Biochemist: The target is the Leptospira nucleoid-associated protein LPTSP4_07700.

Target sequence: MFGGAGGNKFEMLKQMKKMRSQVKTMEKELANLNFVGISKNKLLSITLDGKFQMKSIQIEDELLEKKDKIVLEKSIQEAYAKALSEAQAGAAKQMQAMGGFPGLGM

Starting minibinder: DEESSESAQRALIALIRLFFRSFRRKFLKLIKGDGGGELTEENRKLFRKEANYLFNFFRKFVGPEQHDEFEELKREQLEEFERQ

This is the structural model for those sequences.
Amino acid sequence: MFGGAGGNKFEMLKQMKKMRSQVKTMEKELANLNFVGISKNKLLSITLDGKFQMKSIQIEDELLEKKDKIVLEKSIQEAYAKALSEAQAGAAKQMQAMGGFPGLGM
Amino acid sequence: DEESSESAQRALIALIRLFFRSFRRKFLKLIKGDGGGELTEENRKLFRKEANYLFNFFRKFVGPEQHDEFEELKREQLEEFERQ
């Protein structure tokens, strides 16, 4: 390896730029993941991506026909909690599977 | 389920810790070099800036039950760097 202190400084800045590019790539990969949570009564589901953004809500007609605000609100809370739990586990596994950031020796 | 999510969160914290250890070591090797380059205040500011960018990114994926552990990890990594 040839270079003085100035050469090592340029290499560090190059590695920093590569790291930020890898973070952006990881964000894109996480956004392509989908994690579904279903309420205990199975009448409502919520889908989150790997960045925890909501993609959809699916509500069965049976739930709406109950006309029960408390059951509806509980179903939303249950489905979201489950979807978030799955998304957190899945995002962590995706980061592990990608092997971290190769430009930084991970 | 909750046990699987908690286990994944603990694994995520461990991964983040290993990542910052490697990042710090690589940074120091490149800046100090083989001939004993010195850490300037400019280089210390650069490290803090990039480390905080990464902490902010990882913080988004850490669940509320692990936030205190994550903040402790952040403090440990920054303190270890400042001792260099």
């Amino acid at each position: 390896m040839f270079g003085g202190a100035g050469g090592n400084k340029f290499e560090m800045l190059k590695q920093m730029k590569k790291m930020r590019s890898q973070v952006k790539t990881m964000e894109k990969e996480l956004a392509n993941l989908n994690f579904v949570g279903i309420s205990k009564n199975k009448l409502l589901s919520i889908t989150l991506d790997g960045k925890f953004q909501m993609k959809s809500i699916q509500i069965e007609d049976e739930l709406l026909e109950k006309k029960d605000k408390i059951v509806l609100e509980k179903s939303i809370q249950e489905a979201y909690a489950k979807a978030l739990s799955e998304a957190q586990a899945g995002a962590a596994k995706q980061m592990q599977a990608m092997g971290g950031f190769p430009g930084l020796g991970m | 389920d909750e046990e699987s999510s908690e286990s994944a969160q603990r694994a995520l914290i461990a991964l983040i810790r290993l990542f910052f250890r490697s990042f710090r070591r690589k940074f120091l090797k490149l800046i100090k070099g083989d001939g004993g380059g010195e850490l300037t205040e400019e280089n210390r500011k650069l490290f803090r800036k990039e480390a905080n960018y990464l902490f902010n990114f990882f913080r988004k994926f850490v669940g509320p039950e692990q936030h205190d552990e994550f903040e402790e990890l952040k403090r440990e990594q920054l303190e270890e760097f400042e001792r260099q």

Structural biologist: Every structure here, and every gain, loss or neutral effect, is computed rather than measured.

Biochemist: What does E2L/E50V do to the strength of the complex?

Structural biologist: It is predicted to weaken it, so the starting design remains the incumbent. On binder helix 2, Val50 keeps glutamate's contact with target Met16 but loses the salt bridge to Arg20, a plausible cost. Position 2 only grazes the target either way.

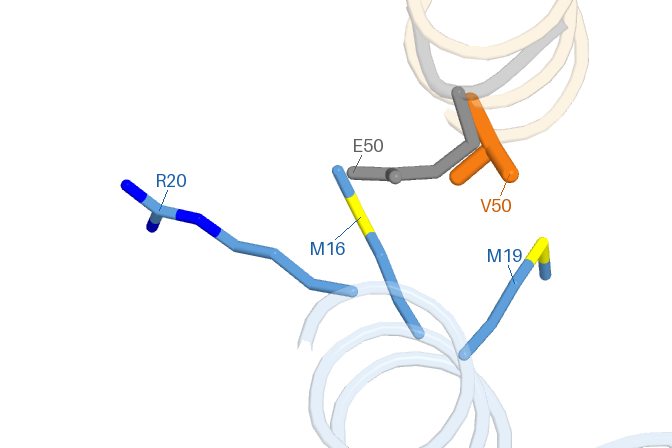
E50V beside target Met16, Met19 and Arg20, with the old side chain gray, the new orange and target residues blue. Only one of the repeated predictions is pictured each time, with dashes for its possible hydrogen bonds; the text goes by what most predictions agree on, which may be fewer bonds.

Biochemist: Is E42W/G63H a favourable change for binding?

Structural biologist: Neutral in the prediction, so it is not kept. On binder helix 2, Trp42 trades a salt bridge to target Lys9 for packing against Lys9, Met12 and Leu13, perhaps an even exchange. Loop position 63 stays peripheral.

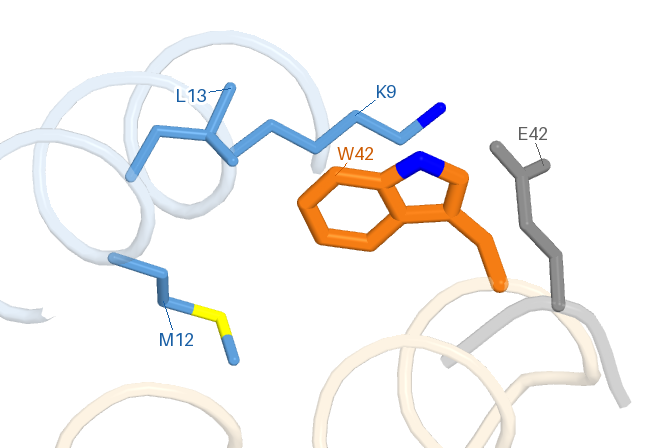
E42W beside target Lys9, Met12 and Leu13.

Biochemist: Relative to the incumbent, would L12F/G33H be expected to raise or lower binding?

Structural biologist: Neither, most likely, and the incumbent stays. On binder helix 1, Phe12 retains target Ala92 and Met95 and adds Phe101, but contacts lost elsewhere may offset that. Loop position 33 still only brushes target Asn8.

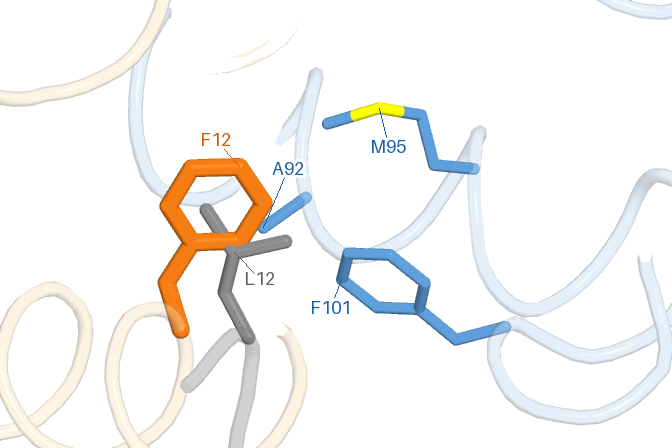
L12F beside target Ala92, Met95 and Phe101.

Biochemist: Does F19L/F61Y tend to improve or spoil binding?

Structural biologist: It improves predicted binding, and this candidate becomes the incumbent. Binder Leu19 keeps target Phe101 and Leu104 and adds Met106. On helix 2, Tyr61 keeps target Leu30 and Met95 and adds Phe52. Both extend hydrophobic packing, so either could be responsible.

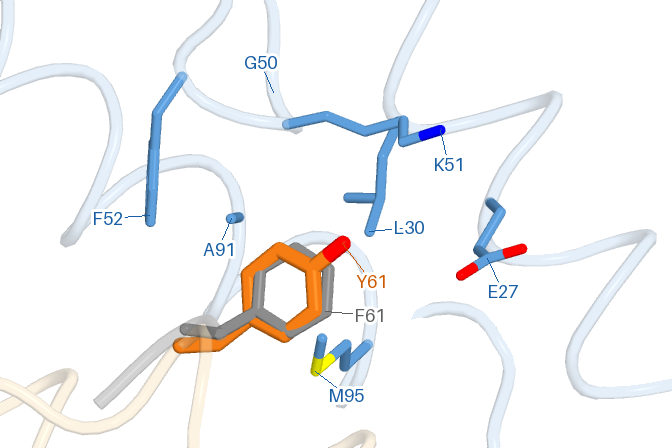
F61Y beside target Leu30, Phe52 and Met95.

Biochemist: Does E42Q/Y53F make the association less stable?

Structural biologist: No, computed stability is about the same, and neither edit is kept. Binder Gln42 gives up the bridge to target Lys9, suggesting it is dispensable. Binder Phe53 lies against target Arg20 and Val23 as tyrosine does, apparently without needing the hydroxyl.

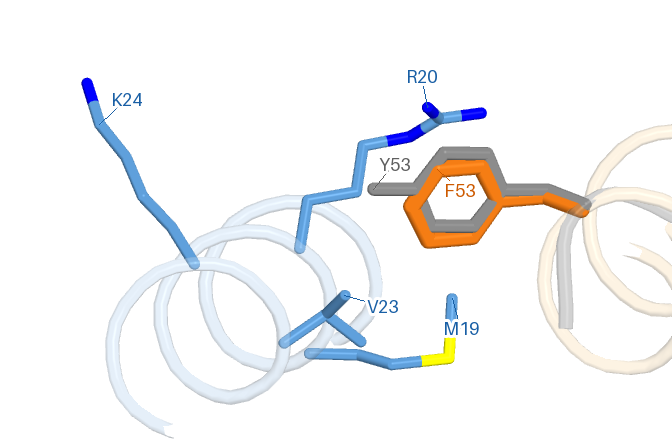
Y53F beside target Arg20 and Val23.

Biochemist: What does S4E/D34G do to the strength of the complex?

Structural biologist: It strengthens the modelled complex, and both edits carry forward. Early in binder helix 1, Glu4 forms a salt bridge with target Lys93, which serine hardly reaches. That pairing may help, though loop position 34 could contribute despite having no lasting contact before or after.

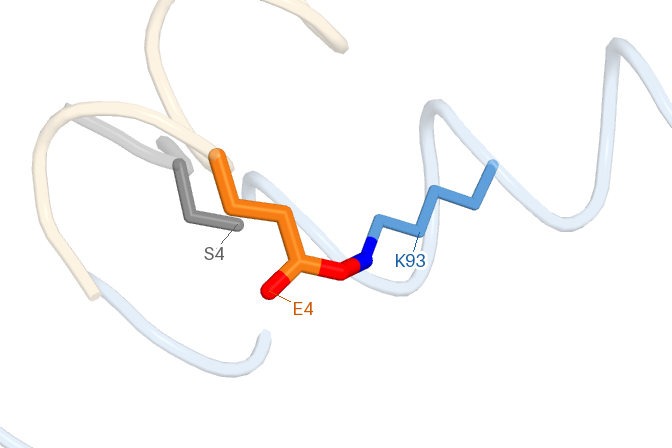
S4E beside target Lys93.

Biochemist: Is L30I/F57H favourable for binding?

Structural biologist: No, it is predicted to be strongly unfavourable. Binder Ile30 preserves leucine's contacts with target Asn8, Glu11 and Met12. Binder His57 keeps target Val23 and Glu27 but loses Met26 and Met95; a smaller, polar ring probably suits those methionines poorly.

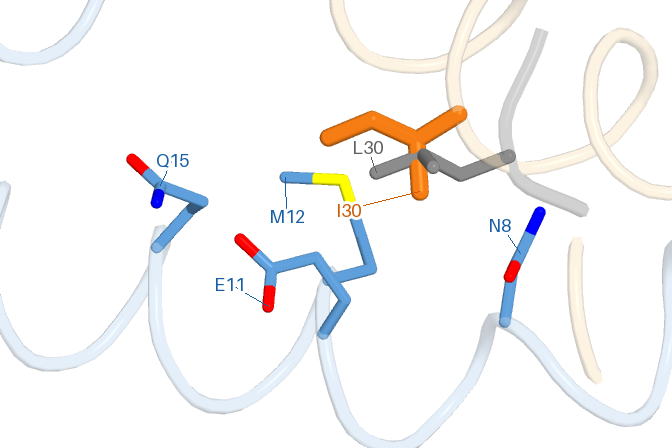
L30I beside target Asn8, Glu11 and Met12.

Biochemist: Would A11G/K49E be expected to raise or lower binding against the incumbent?

Structural biologist: Raise it, most likely, making this the new incumbent. Binder Gly11 largely loses alanine's contact with target Gln96, while position 49 only skims target Arg20 with either charge. Glutamate might suit that arginine better than lysine does, but the contacts don't explain the gain.

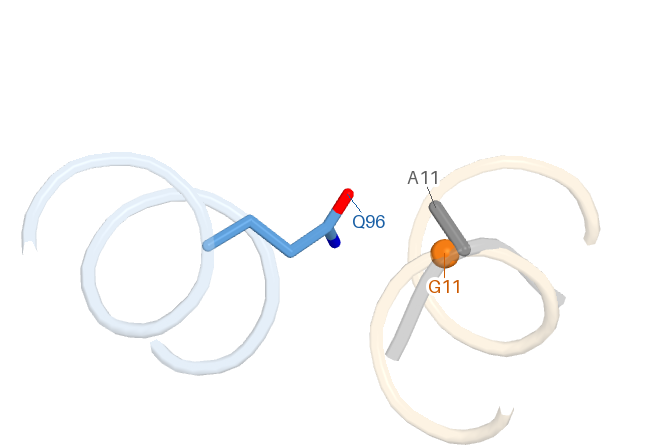
A11G beside target Gln96.

Biochemist: Does F27Q/Y53H tend to improve or spoil binding?

Structural biologist: It spoils predicted binding badly. On binder helix 1, Gln27 keeps target Met12 but loses Met16, while His53 on helix 2 still meets target Arg20. Less hydrophobic cover for the methionines may matter, though the two edits aren't separated.

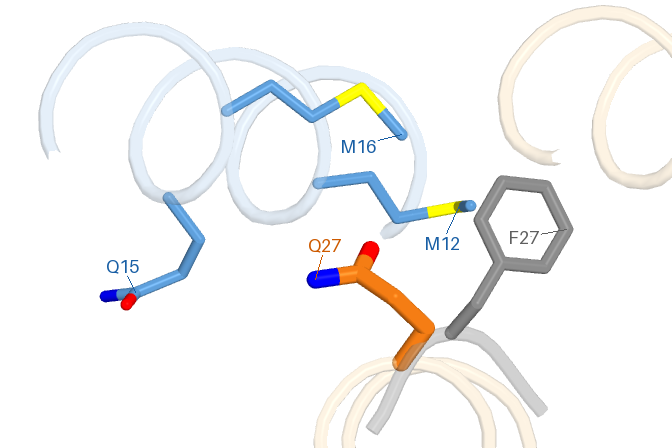
F27Q beside target Met12, Gln15 and Met16.

Biochemist: Does L46K/L54T make the association less stable?

Structural biologist: Yes, far less stable in the model. On binder helix 2, Lys46 still contacts target Leu13 and Met16 but brings a charge to that greasy patch. The shorter Thr54 scarcely reaches target Met19, leucine's packing partner. Either could hurt.

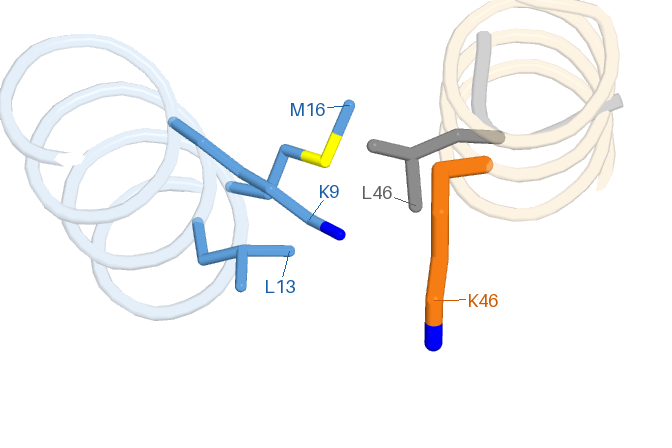
L46K beside target Lys9, Leu13 and Met16.

Biochemist: What does L19P/F27W do to the strength of the complex?

Structural biologist: It greatly weakens the predicted complex. Binder Pro19 touches target Leu104 in place of Phe101 and Met106, and proline may distort helix 1. Binder Trp27 retains target Met12 and Met16, although its extra bulk could also cost something.

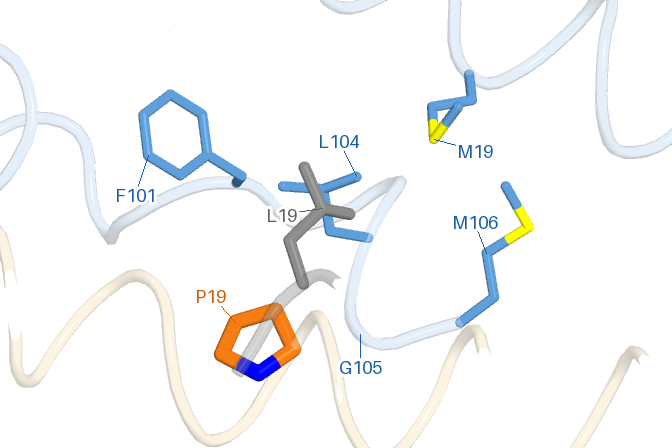
L19P beside target Phe101, Leu104 and Met106.

Biochemist: Is S5N/L54F a favourable change?

Structural biologist: No, it is computed to be unfavourable. Binder Asn5 gains a hydrogen bond to the backbone of target Ala89, and binder Phe54 reaches target Phe101 as well as Met19. However, binder Lys26 and Ile31 lose target Met12, so the larger side chains may shift the overall fit.

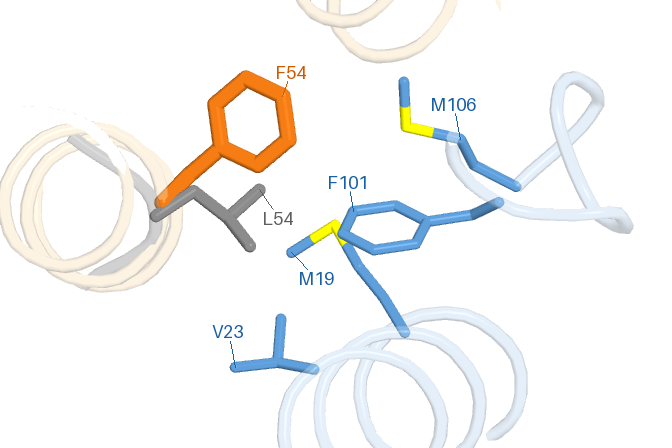
L54F beside target Met19 and Phe101.

Biochemist: Relative to the incumbent, would L12K/L19I be expected to raise or lower binding?

Structural biologist: Lower it sharply, most likely. This candidate cannot be placed reliably on the target, so its contacts are unknown. Binder Leu12 rests against target Ala92 and Met95, where a charge seems ill suited. Isoleucine's branching might also disturb position 19's fit against target Phe101 and Met106.

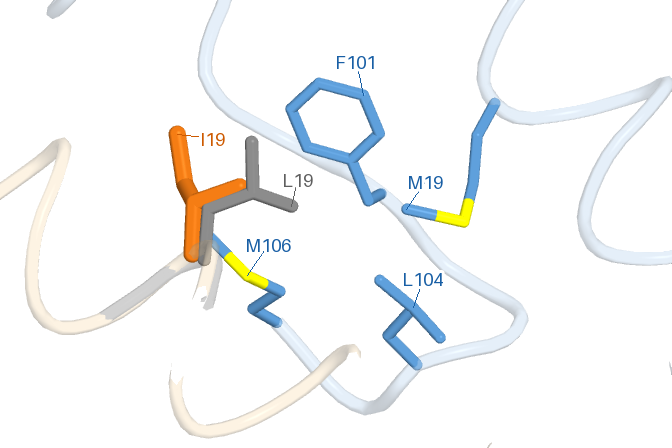
L19I, laid onto the incumbent's pose, beside target Phe101, Leu104 and Met106.

Biochemist: Does G11N/F57I tend to improve or spoil binding?

Structural biologist: It is predicted to spoil it. Binder Asn11 gains packing against target Gln96, but binder Ile57 holds only target Val23, losing Met26, Glu27 and Met95. As with histidine, the replacement seems unable to span the patch that phenylalanine covers.

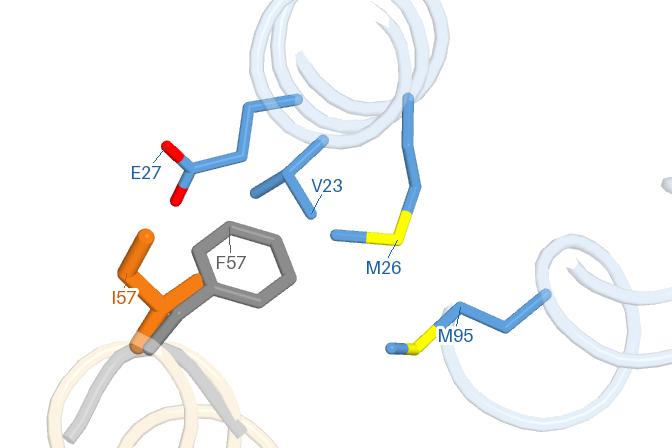
F57I beside target Val23, Met26, Glu27 and Met95.

Biochemist: Does L19Q/L46I make the association less stable?

Structural biologist: Yes, modelled stability falls. Binder Gln19 touches target Gly100 and Phe101, hydrogen-bonding to the latter's backbone, but loses Met106. Binder Ile46 moves from target Leu13 and Met16 to Met12. The new bond probably cannot repay the leucines' lost packing.

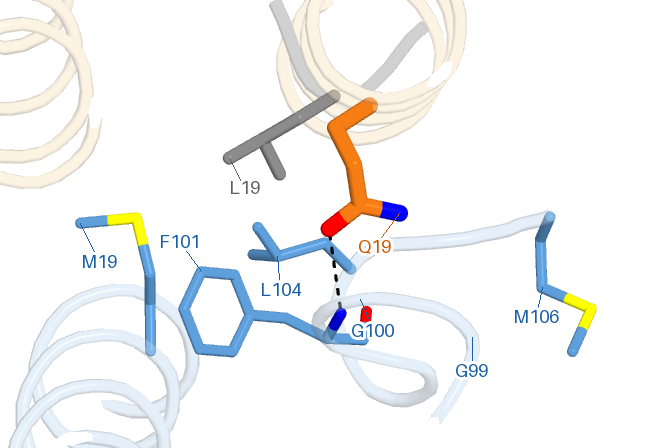
L19Q beside target Gly100, Phe101 and Met106.

Biochemist: What does I31V/E42F do to the strength of the complex?

Structural biologist: It is predicted to weaken it severely. The shorter binder Val31 loses target Lys9 and Met12, while binder Phe42 replaces the Lys9 salt bridge with packing. Earlier candidates tolerate losing that bridge, which points toward Val31 without clearing Phe42.

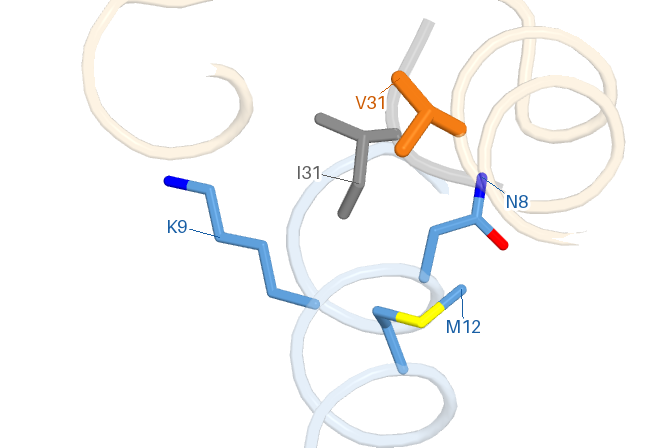
I31V beside target Asn8, Lys9 and Met12.

Biochemist: Is L15Q/Y61H favourable for binding?

Structural biologist: No, the prediction is strongly unfavourable. Binder Gln15 shifts from target Gly99 to Gln96. Binder His61 keeps target Leu30 and Met95 and gains Lys51 and a hydrogen bond to the Gly50 backbone, but loses Phe52. Both edits reduce hydrophobic surface, which may outweigh the new contacts.

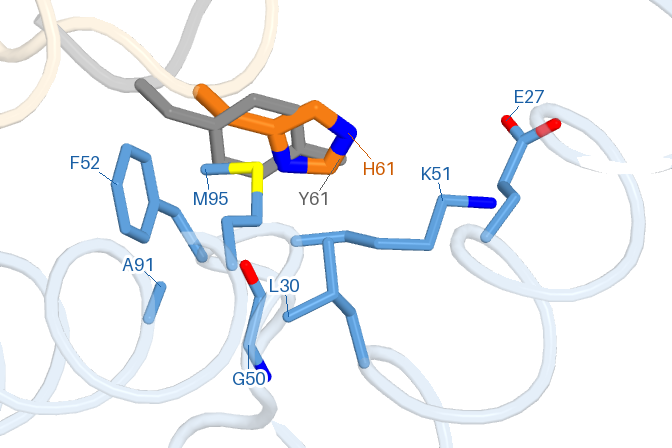
Y61H beside target Leu30, Gly50, Lys51, Phe52 and Met95.

Biochemist: Which design comes out best overall?

Structural biologist: The incumbent carrying F19L/F61Y, S4E/D34G and A11G/K49E. It is predicted to bind far better than the start, with a confidently modelled interface.

Final sequence: DEEESESAQRGLIALIRLLFRSFRRKFLKLIKGGGGGELTEENRKLFREEANYLFNFFRKYVGPEQHDEFEELKREQLEEFERQ

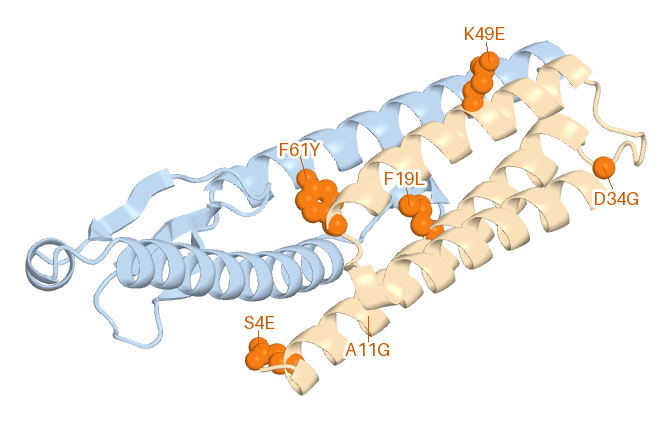
The final complex, with the target pale blue, the binder pale orange and side chains that differ from the start as orange spheres.

Biochemist: So what does this target want from a binder?

Structural biologist: The predictions favour well-fitted hydrophobic side chains along its methionine-rich surface, though paired edits leave individual roles uncertain. On binder helix 1, that means leucine or phenylalanine at 12 against target Met95, leucines at 15 and 19 against the target's C-terminal stretch, and Phe27 and Ile31 around target Met12. On helix 2, it means Leu46 against target Leu13 and Met16, Leu54 against target Met19, and the broad rings of Phe57 and Tyr61 around target Met95.

Glutamates at binder positions 4, 49 and 50 also appear favoured, although of these only Glu50 shows a salt bridge in the final complex, to target Arg20. The predictions argue against charged or strongly polar replacements at the hydrophobic positions, proline within helix 1, shorter side chains at 31 or 57, and extra bulk at 27 or 54. A new hydrogen bond does not appear to make up for lost packing.